The target is photoactive yellow protein from Pseudomonadota: MTSSPAITFDMPGLARAVEGLSPAEVDTLPFGAIRLDADDRVVLYSAAEARLSGYGARPALGRAFFTEMAPCMDNPAFRGRIARASAAGRFDLEFGWIGDFSDRSRELQVRVLPATGGGCWIFIRRD

The starting binder is a nanobody, numbered sequentially along its chain, as is the target: EVQLVESGGRLVRTGGSLRLSCAASGLAFSKYMMSWFRQAPGKEREVVADVARSNAFIWHADFVKGRFTISRDNAKNTVYLQMNSLKPEDTAVYYCARFSPHISTPFDHWGQGTQVTVSS

Predicted starting complex, target first:
């Protein structure tokens, strides 16, 4: 039996730690994980995120995240925040958000970090 | 080909007001979020304000909050920056920019800039 360091939402280096997991292990995280490529297309949408968000079994891989899945986040407060941080060279974001696929009033904590090789990770914790 | 052309920059006194315009051509303007940036001499370019595909969602940097207002007119393919209570620190070249679909290059088109100079 091998003990691994616990992966927590608040940990330093969260994206790099998650990149060390298998897809099955990512699916078991107690928070949502989404990986986007450089074109904002989904390359990973964890089972935890699908369940927690209420997105369910709908197709995710290859879809344009902001325009096809989450158009309510395609605004200055969410997508713009990421764009501004990327343009400023600071790409380690943590902020609150209101609204989920199944519950428009749910409070979320969001973390956005660069992905190795391009694109980004979006991690979502629900309280 | 997308082209962004800023206008309206000029010399104004401290406390004055000015409206900048950014005319867009060559694309479906209404499908893109837009930004204003500025760059003062010897400083890095910094974002001033963002507007979504409509005026319903906007953002302003803290250093201009309450003084500047971004807006857009999709019928005229134009983005505006209303600048009030101007300070000498607002002296800069102002650029408009279009959001990119690419996270690593989040703004893919830029205007040539318009100079704003605020005197005491």

Every structure and binding effect here is computed, and none is measured.

## A52S

The binder's A52, in CDR2, rests against the target's P76. Is binding preserved with A52S? No, it is predicted to fall, and the candidate cannot be placed reliably on the target. A hydroxyl may be unwelcome beside the nonpolar proline ring.

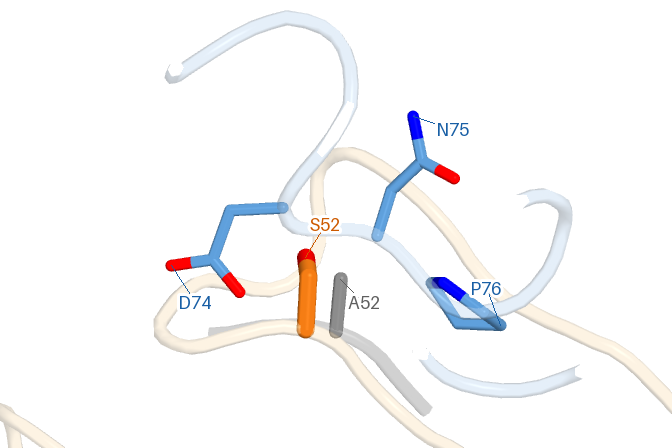
A52S, with the old side chain in gray, the new one in orange and target residues D74, N75 and P76 in blue. These views use one predicted model apiece and draw its polar contacts as dashes; the text counts only contacts that most of the models share.

## I103D

In CDR3, I103 touches the target's A38, I82, F91, G119 and C120, and its backbone hydrogen-bonds to A38 and S86. Is I103D enhancing, neutral or detrimental? Detrimental, by prediction, with no dependable bound structure. Burying a charge in this largely hydrophobic pocket is probably costly.

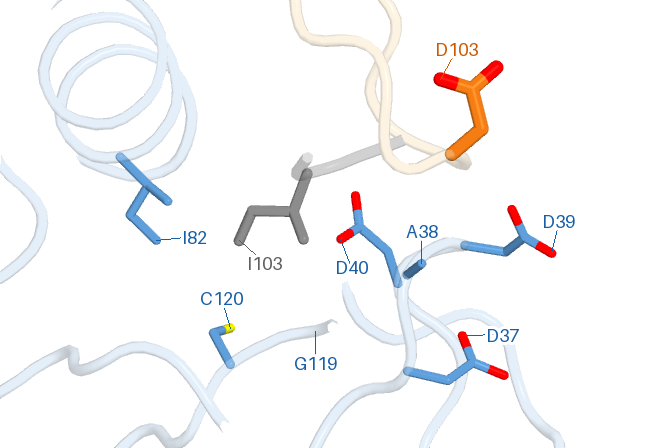
I103D laid onto the parent's pose, with target residues including A38, I82 and C120.

## M33A

M33, in CDR1, lies against the target's N75, P76 and R79. Is M33A favourable or unfavourable for binding? Unfavourable, as modelled, and the binder's placement becomes uncertain. Alanine is probably too short to cover the same surface.

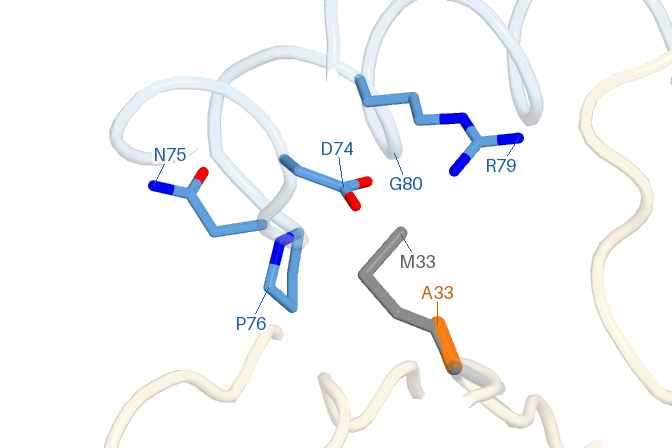
M33A laid onto the parent's pose, near the target's N75, P76 and R79.

## A52F

Return to the binder's A52, beside the target's P76. Does binding hold up with A52F? No, the prediction is weaker, and no convincing complex emerges. Since serine also loses, the site seems to want something both small and nonpolar.

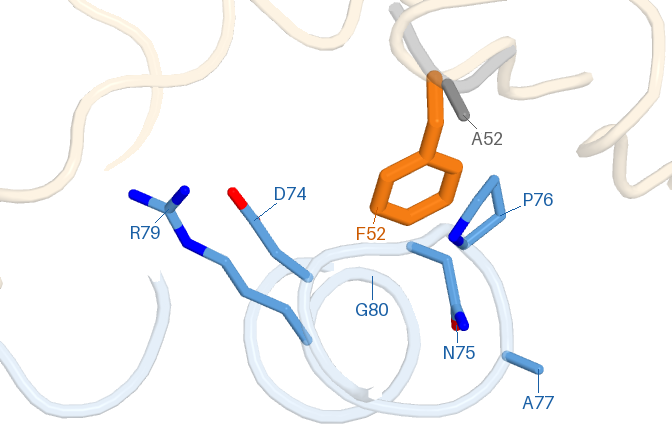
A52F laid onto the parent's pose, near the target's N75, P76 and A77.

## H102M

H102, in CDR3, hydrogen-bonds to the target's D39. How would you classify H102M: enhancing, neutral or detrimental? The computed effect is detrimental, leaving the binding geometry unresolved. Methionine cannot supply that bond, though it may simply suit these polar surroundings less well.

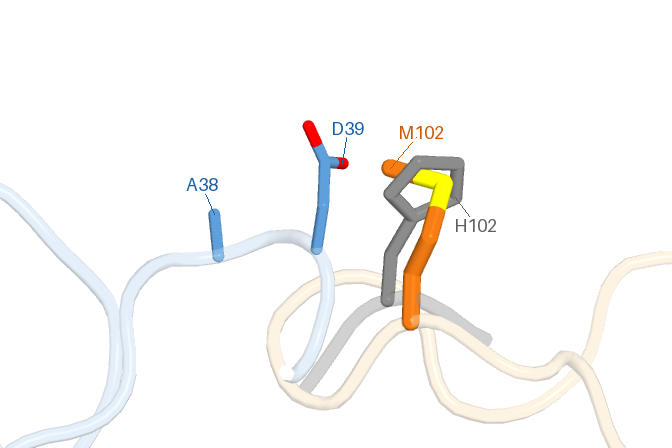
H102M beside the target's A38 and D39.

## F57G

F57, in CDR2, leans on the target's N75 and P76. Does F57G work for or against binding? For it, by a large predicted margin. Glycine only grazes P76, so added contact cannot explain the gain. Perhaps the ring crowds the interface, or glycine lets the loop relax. This candidate becomes the parent sequence.

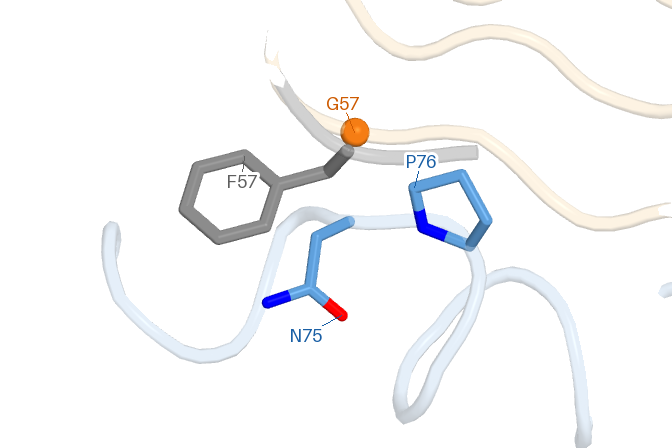
F57G beside the target's N75 and P76.

## P101S

P101, in CDR3, brushes the target's A38, D39, D40 and R79. Is binding preserved with P101S? Preserved and improved, in the prediction. Serine keeps the same faint contacts, while the binder's H102 trades its hydrogen bond to target D39 for contact with A38. Releasing proline's backbone constraint may help the loop settle. P101S joins F57G in the parent sequence.

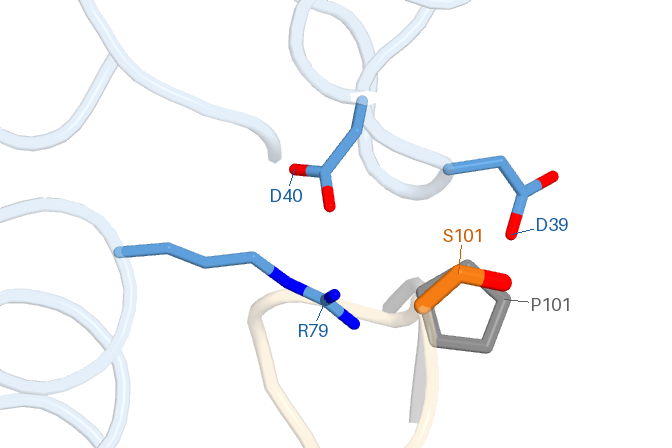
P101S near the target's D39, D40 and R79.

## F99W

F99, in CDR3, covers G80 and A83 on a target helix. Is F99W enhancing, neutral or detrimental? Enhancing, as computed. Tryptophan keeps those contacts and reaches R79, plausibly because glycine and alanine leave room for a broad ring.

Elsewhere, the binder's F37 meets target A87, and its R53 hydrogen-bonds to the backbone of target D74. Its M33 exchanges target P76 and R79 for D74, and its H102 leaves target A38. The gain may partly reflect this resettling. F99W enters the parent sequence.

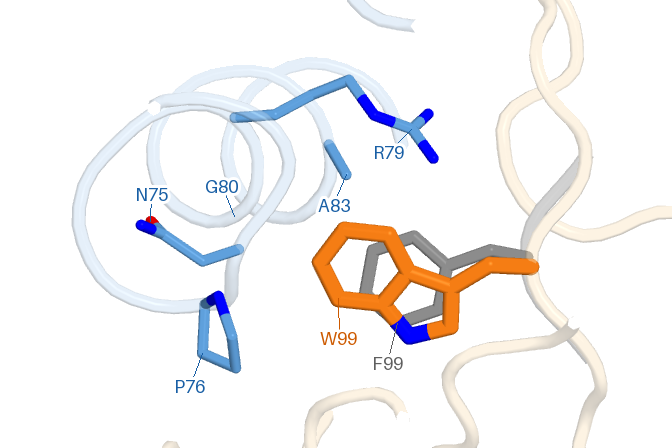
F99W with target residues including R79, G80 and A83.

## W59Q

W59, in CDR2, lies against the target's R84. Is W59Q favourable or unfavourable? Strongly unfavourable, by prediction. Glutamine touches the target's P76 instead. An aromatic face is a good partner for arginine, and a small amide probably cannot replace it.

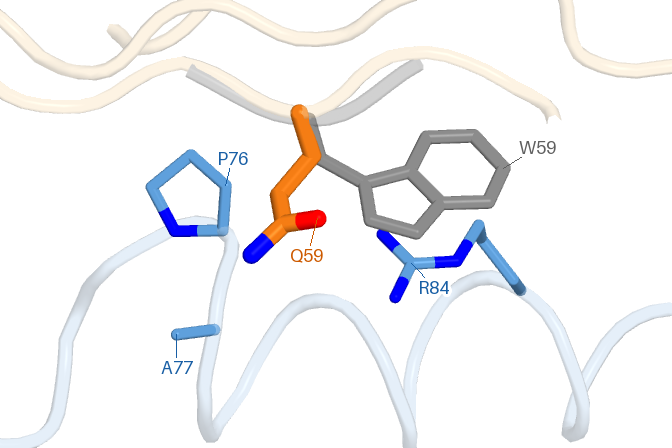
W59Q with the target's P76, A77 and R84.

## S100F

S100, in CDR3, makes a backbone hydrogen bond with the target's R79. Does S100F leave binding intact? No, predicted binding drops sharply, and no trustworthy arrangement is found. A backbone contact does not directly explain this, but the bulky ring may distort the loop.

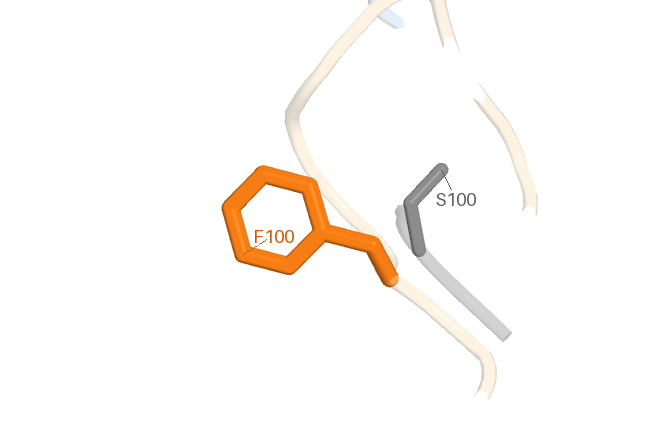
S100F, with no target residue close enough to be drawn.

## M33V

In the current parent sequence, M33 touches the target's D74 and N75. Does M33V enhance affinity, leave it alone or harm it? It does great harm to modelled affinity, and the complex is poorly defined. Together with alanine, valine suggests that hydrophobicity is insufficient without methionine's flexible reach.

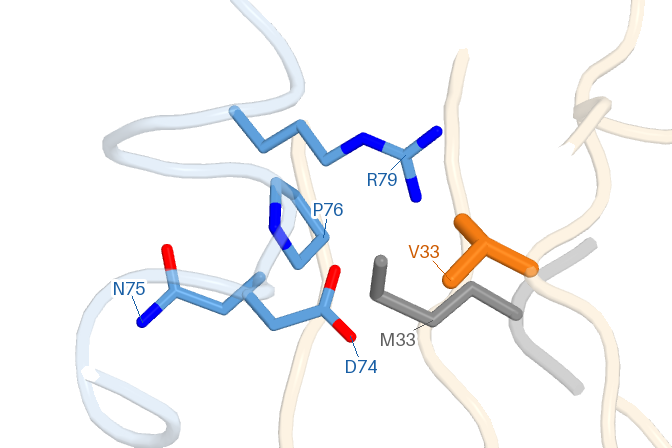
M33V near the target's D74, N75, P76 and R79.

## W59M

Consider again the binder's W59, against the target's R84. Would you call W59M favourable or unfavourable? Unfavourable, with a large computed loss. Methionine contacts the target's P76 and A77 and, like glutamine, abandons R84. That strengthens the case for an aromatic ring beside the arginine.

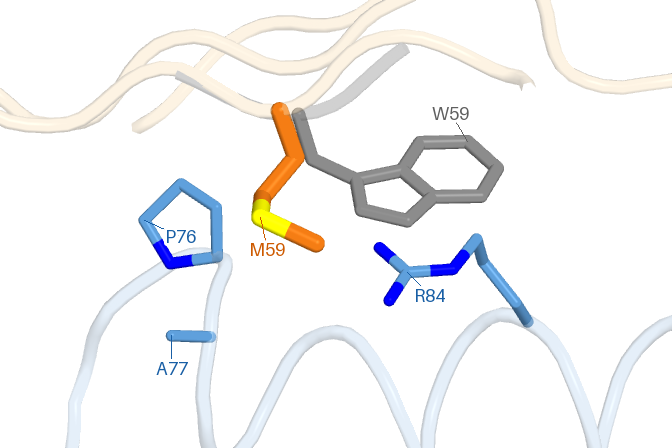
W59M with the target's P76, A77 and R84.

## D50W

D50, in CDR2, touches the target's P76 and forms a salt bridge with its R84. Is binding preserved with D50W? No, it is expected to be far weaker, and where the binder sits is unclear. Lost charge pairing and added bulk could each be responsible.

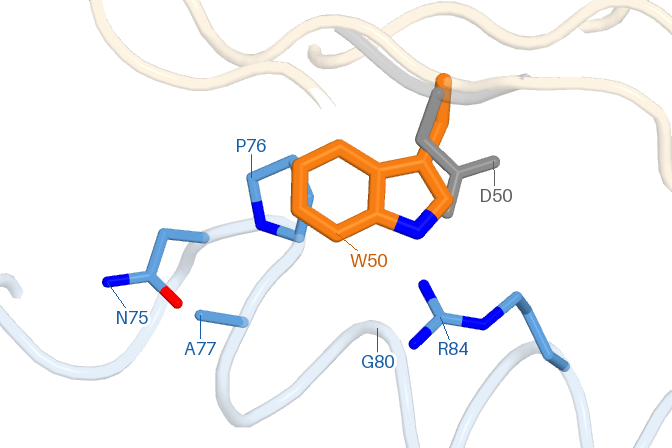
D50W laid onto the parent's pose, with target residues including P76 and R84.

## I103F

The binder's I103 now contacts the target's A38, D40, F66, G119 and C120, with a backbone hydrogen bond to A38. Is I103F enhancing, neutral or detrimental? Detrimental, as predicted. Phenylalanine keeps that bond, swaps D40 and F66 for I82 and F91, and adds a backbone bond to target S86. The binder's M33 also regains target R79. These contacts do not explain the loss, though the ring may fit the pocket less comfortably.

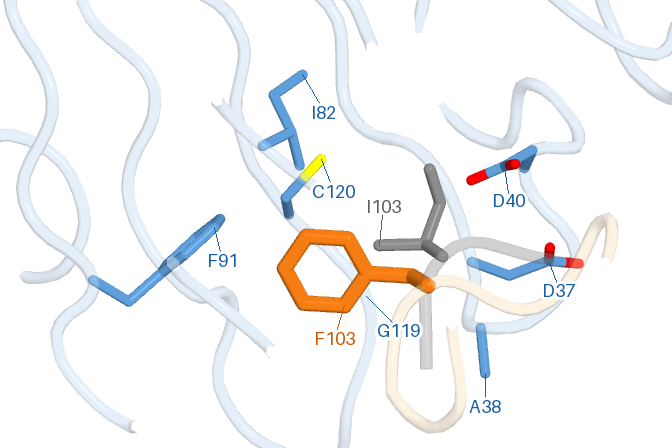
I103F among target residues including A38, I82, F91 and C120.

## P106A

P106, in CDR3, sits against the target's A83 and S86. Does P106A help or hurt? It hurts predicted binding. Alanine retains only A83, and the binder's I103 loses its packing against target A38 and G119. Proline probably both covers the helix and braces the loop.

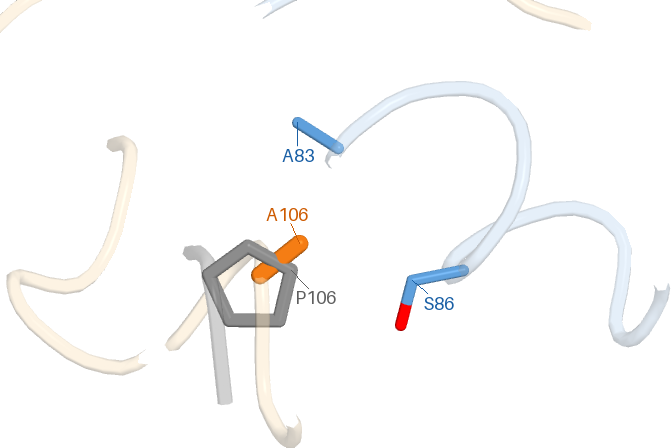
P106A beside the target's A83 and S86.

## I103M

The parent sequence still has I103 among the target's A38, D40, F66, G119 and C120. Is binding preserved with I103M? No, the computed binding is reduced. Methionine makes the same contacts as phenylalanine, including the backbone bonds to target A38 and S86. With aspartate also losing, the pocket appears to prefer isoleucine's compact, branched, nonpolar shape.

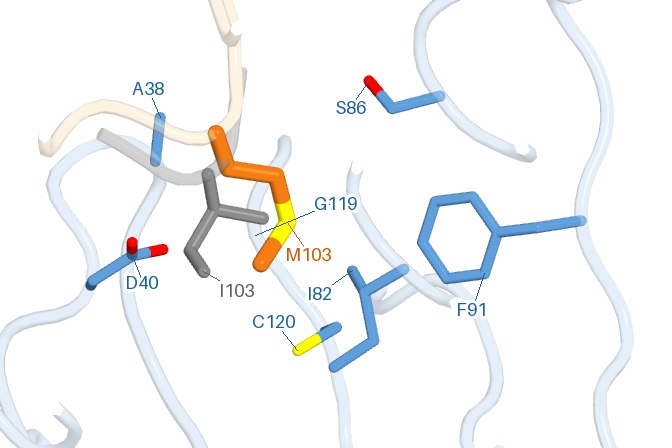
I103M among target residues including A38, I82, S86 and F91.

## What the target wants

The best design carries F57G+P101S+F99W and is predicted to bind far better than the start, with a confidently modelled interface: EVQLVESGGRLVRTGGSLRLSCAASGLAFSKYMMSWFRQAPGKEREVVADVARSNAGIWHADFVKGRFTISRDNAKNTVYLQMNSLKPEDTAVYYCARWSSHISTPFDHWGQGTQVTVSS

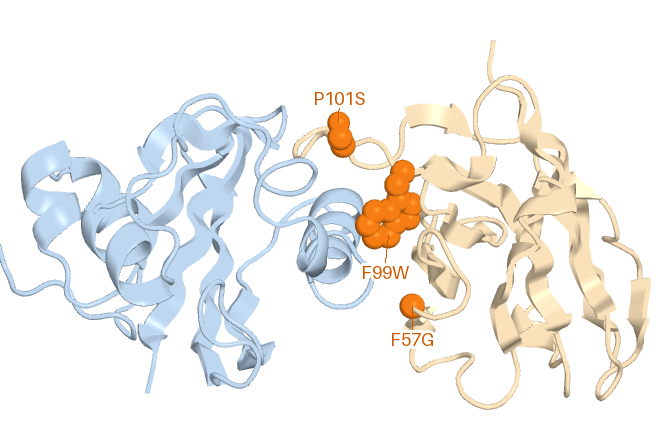
The final complex, with the target in pale blue, the binder in pale orange and side chains that differ from the start as orange spheres.

Around the target's D74 to P76 loop, the predictions favour a long, flexible M33, a small, nonpolar A52 and glycine over phenylalanine at binder position 57. At the target's R84, they favour the binder's acidic D50 and aromatic W59. In CDR3, they favour a broad W99 and a rigid P106 along the target helix, serines at 100 and 101, histidine over methionine at 102, and isoleucine at 103 in the pocket. The binder's R53 forms a salt bridge with target D74, and its F37, V47 and F107 add nonpolar contact, though no candidate tests these positions.

The mutations to avoid, on these predictions, add bulk at binder positions 50, 52 or 100, add polarity at 52, shorten 33, remove the ring at 59 or 106, or alter the charge or shape of 103.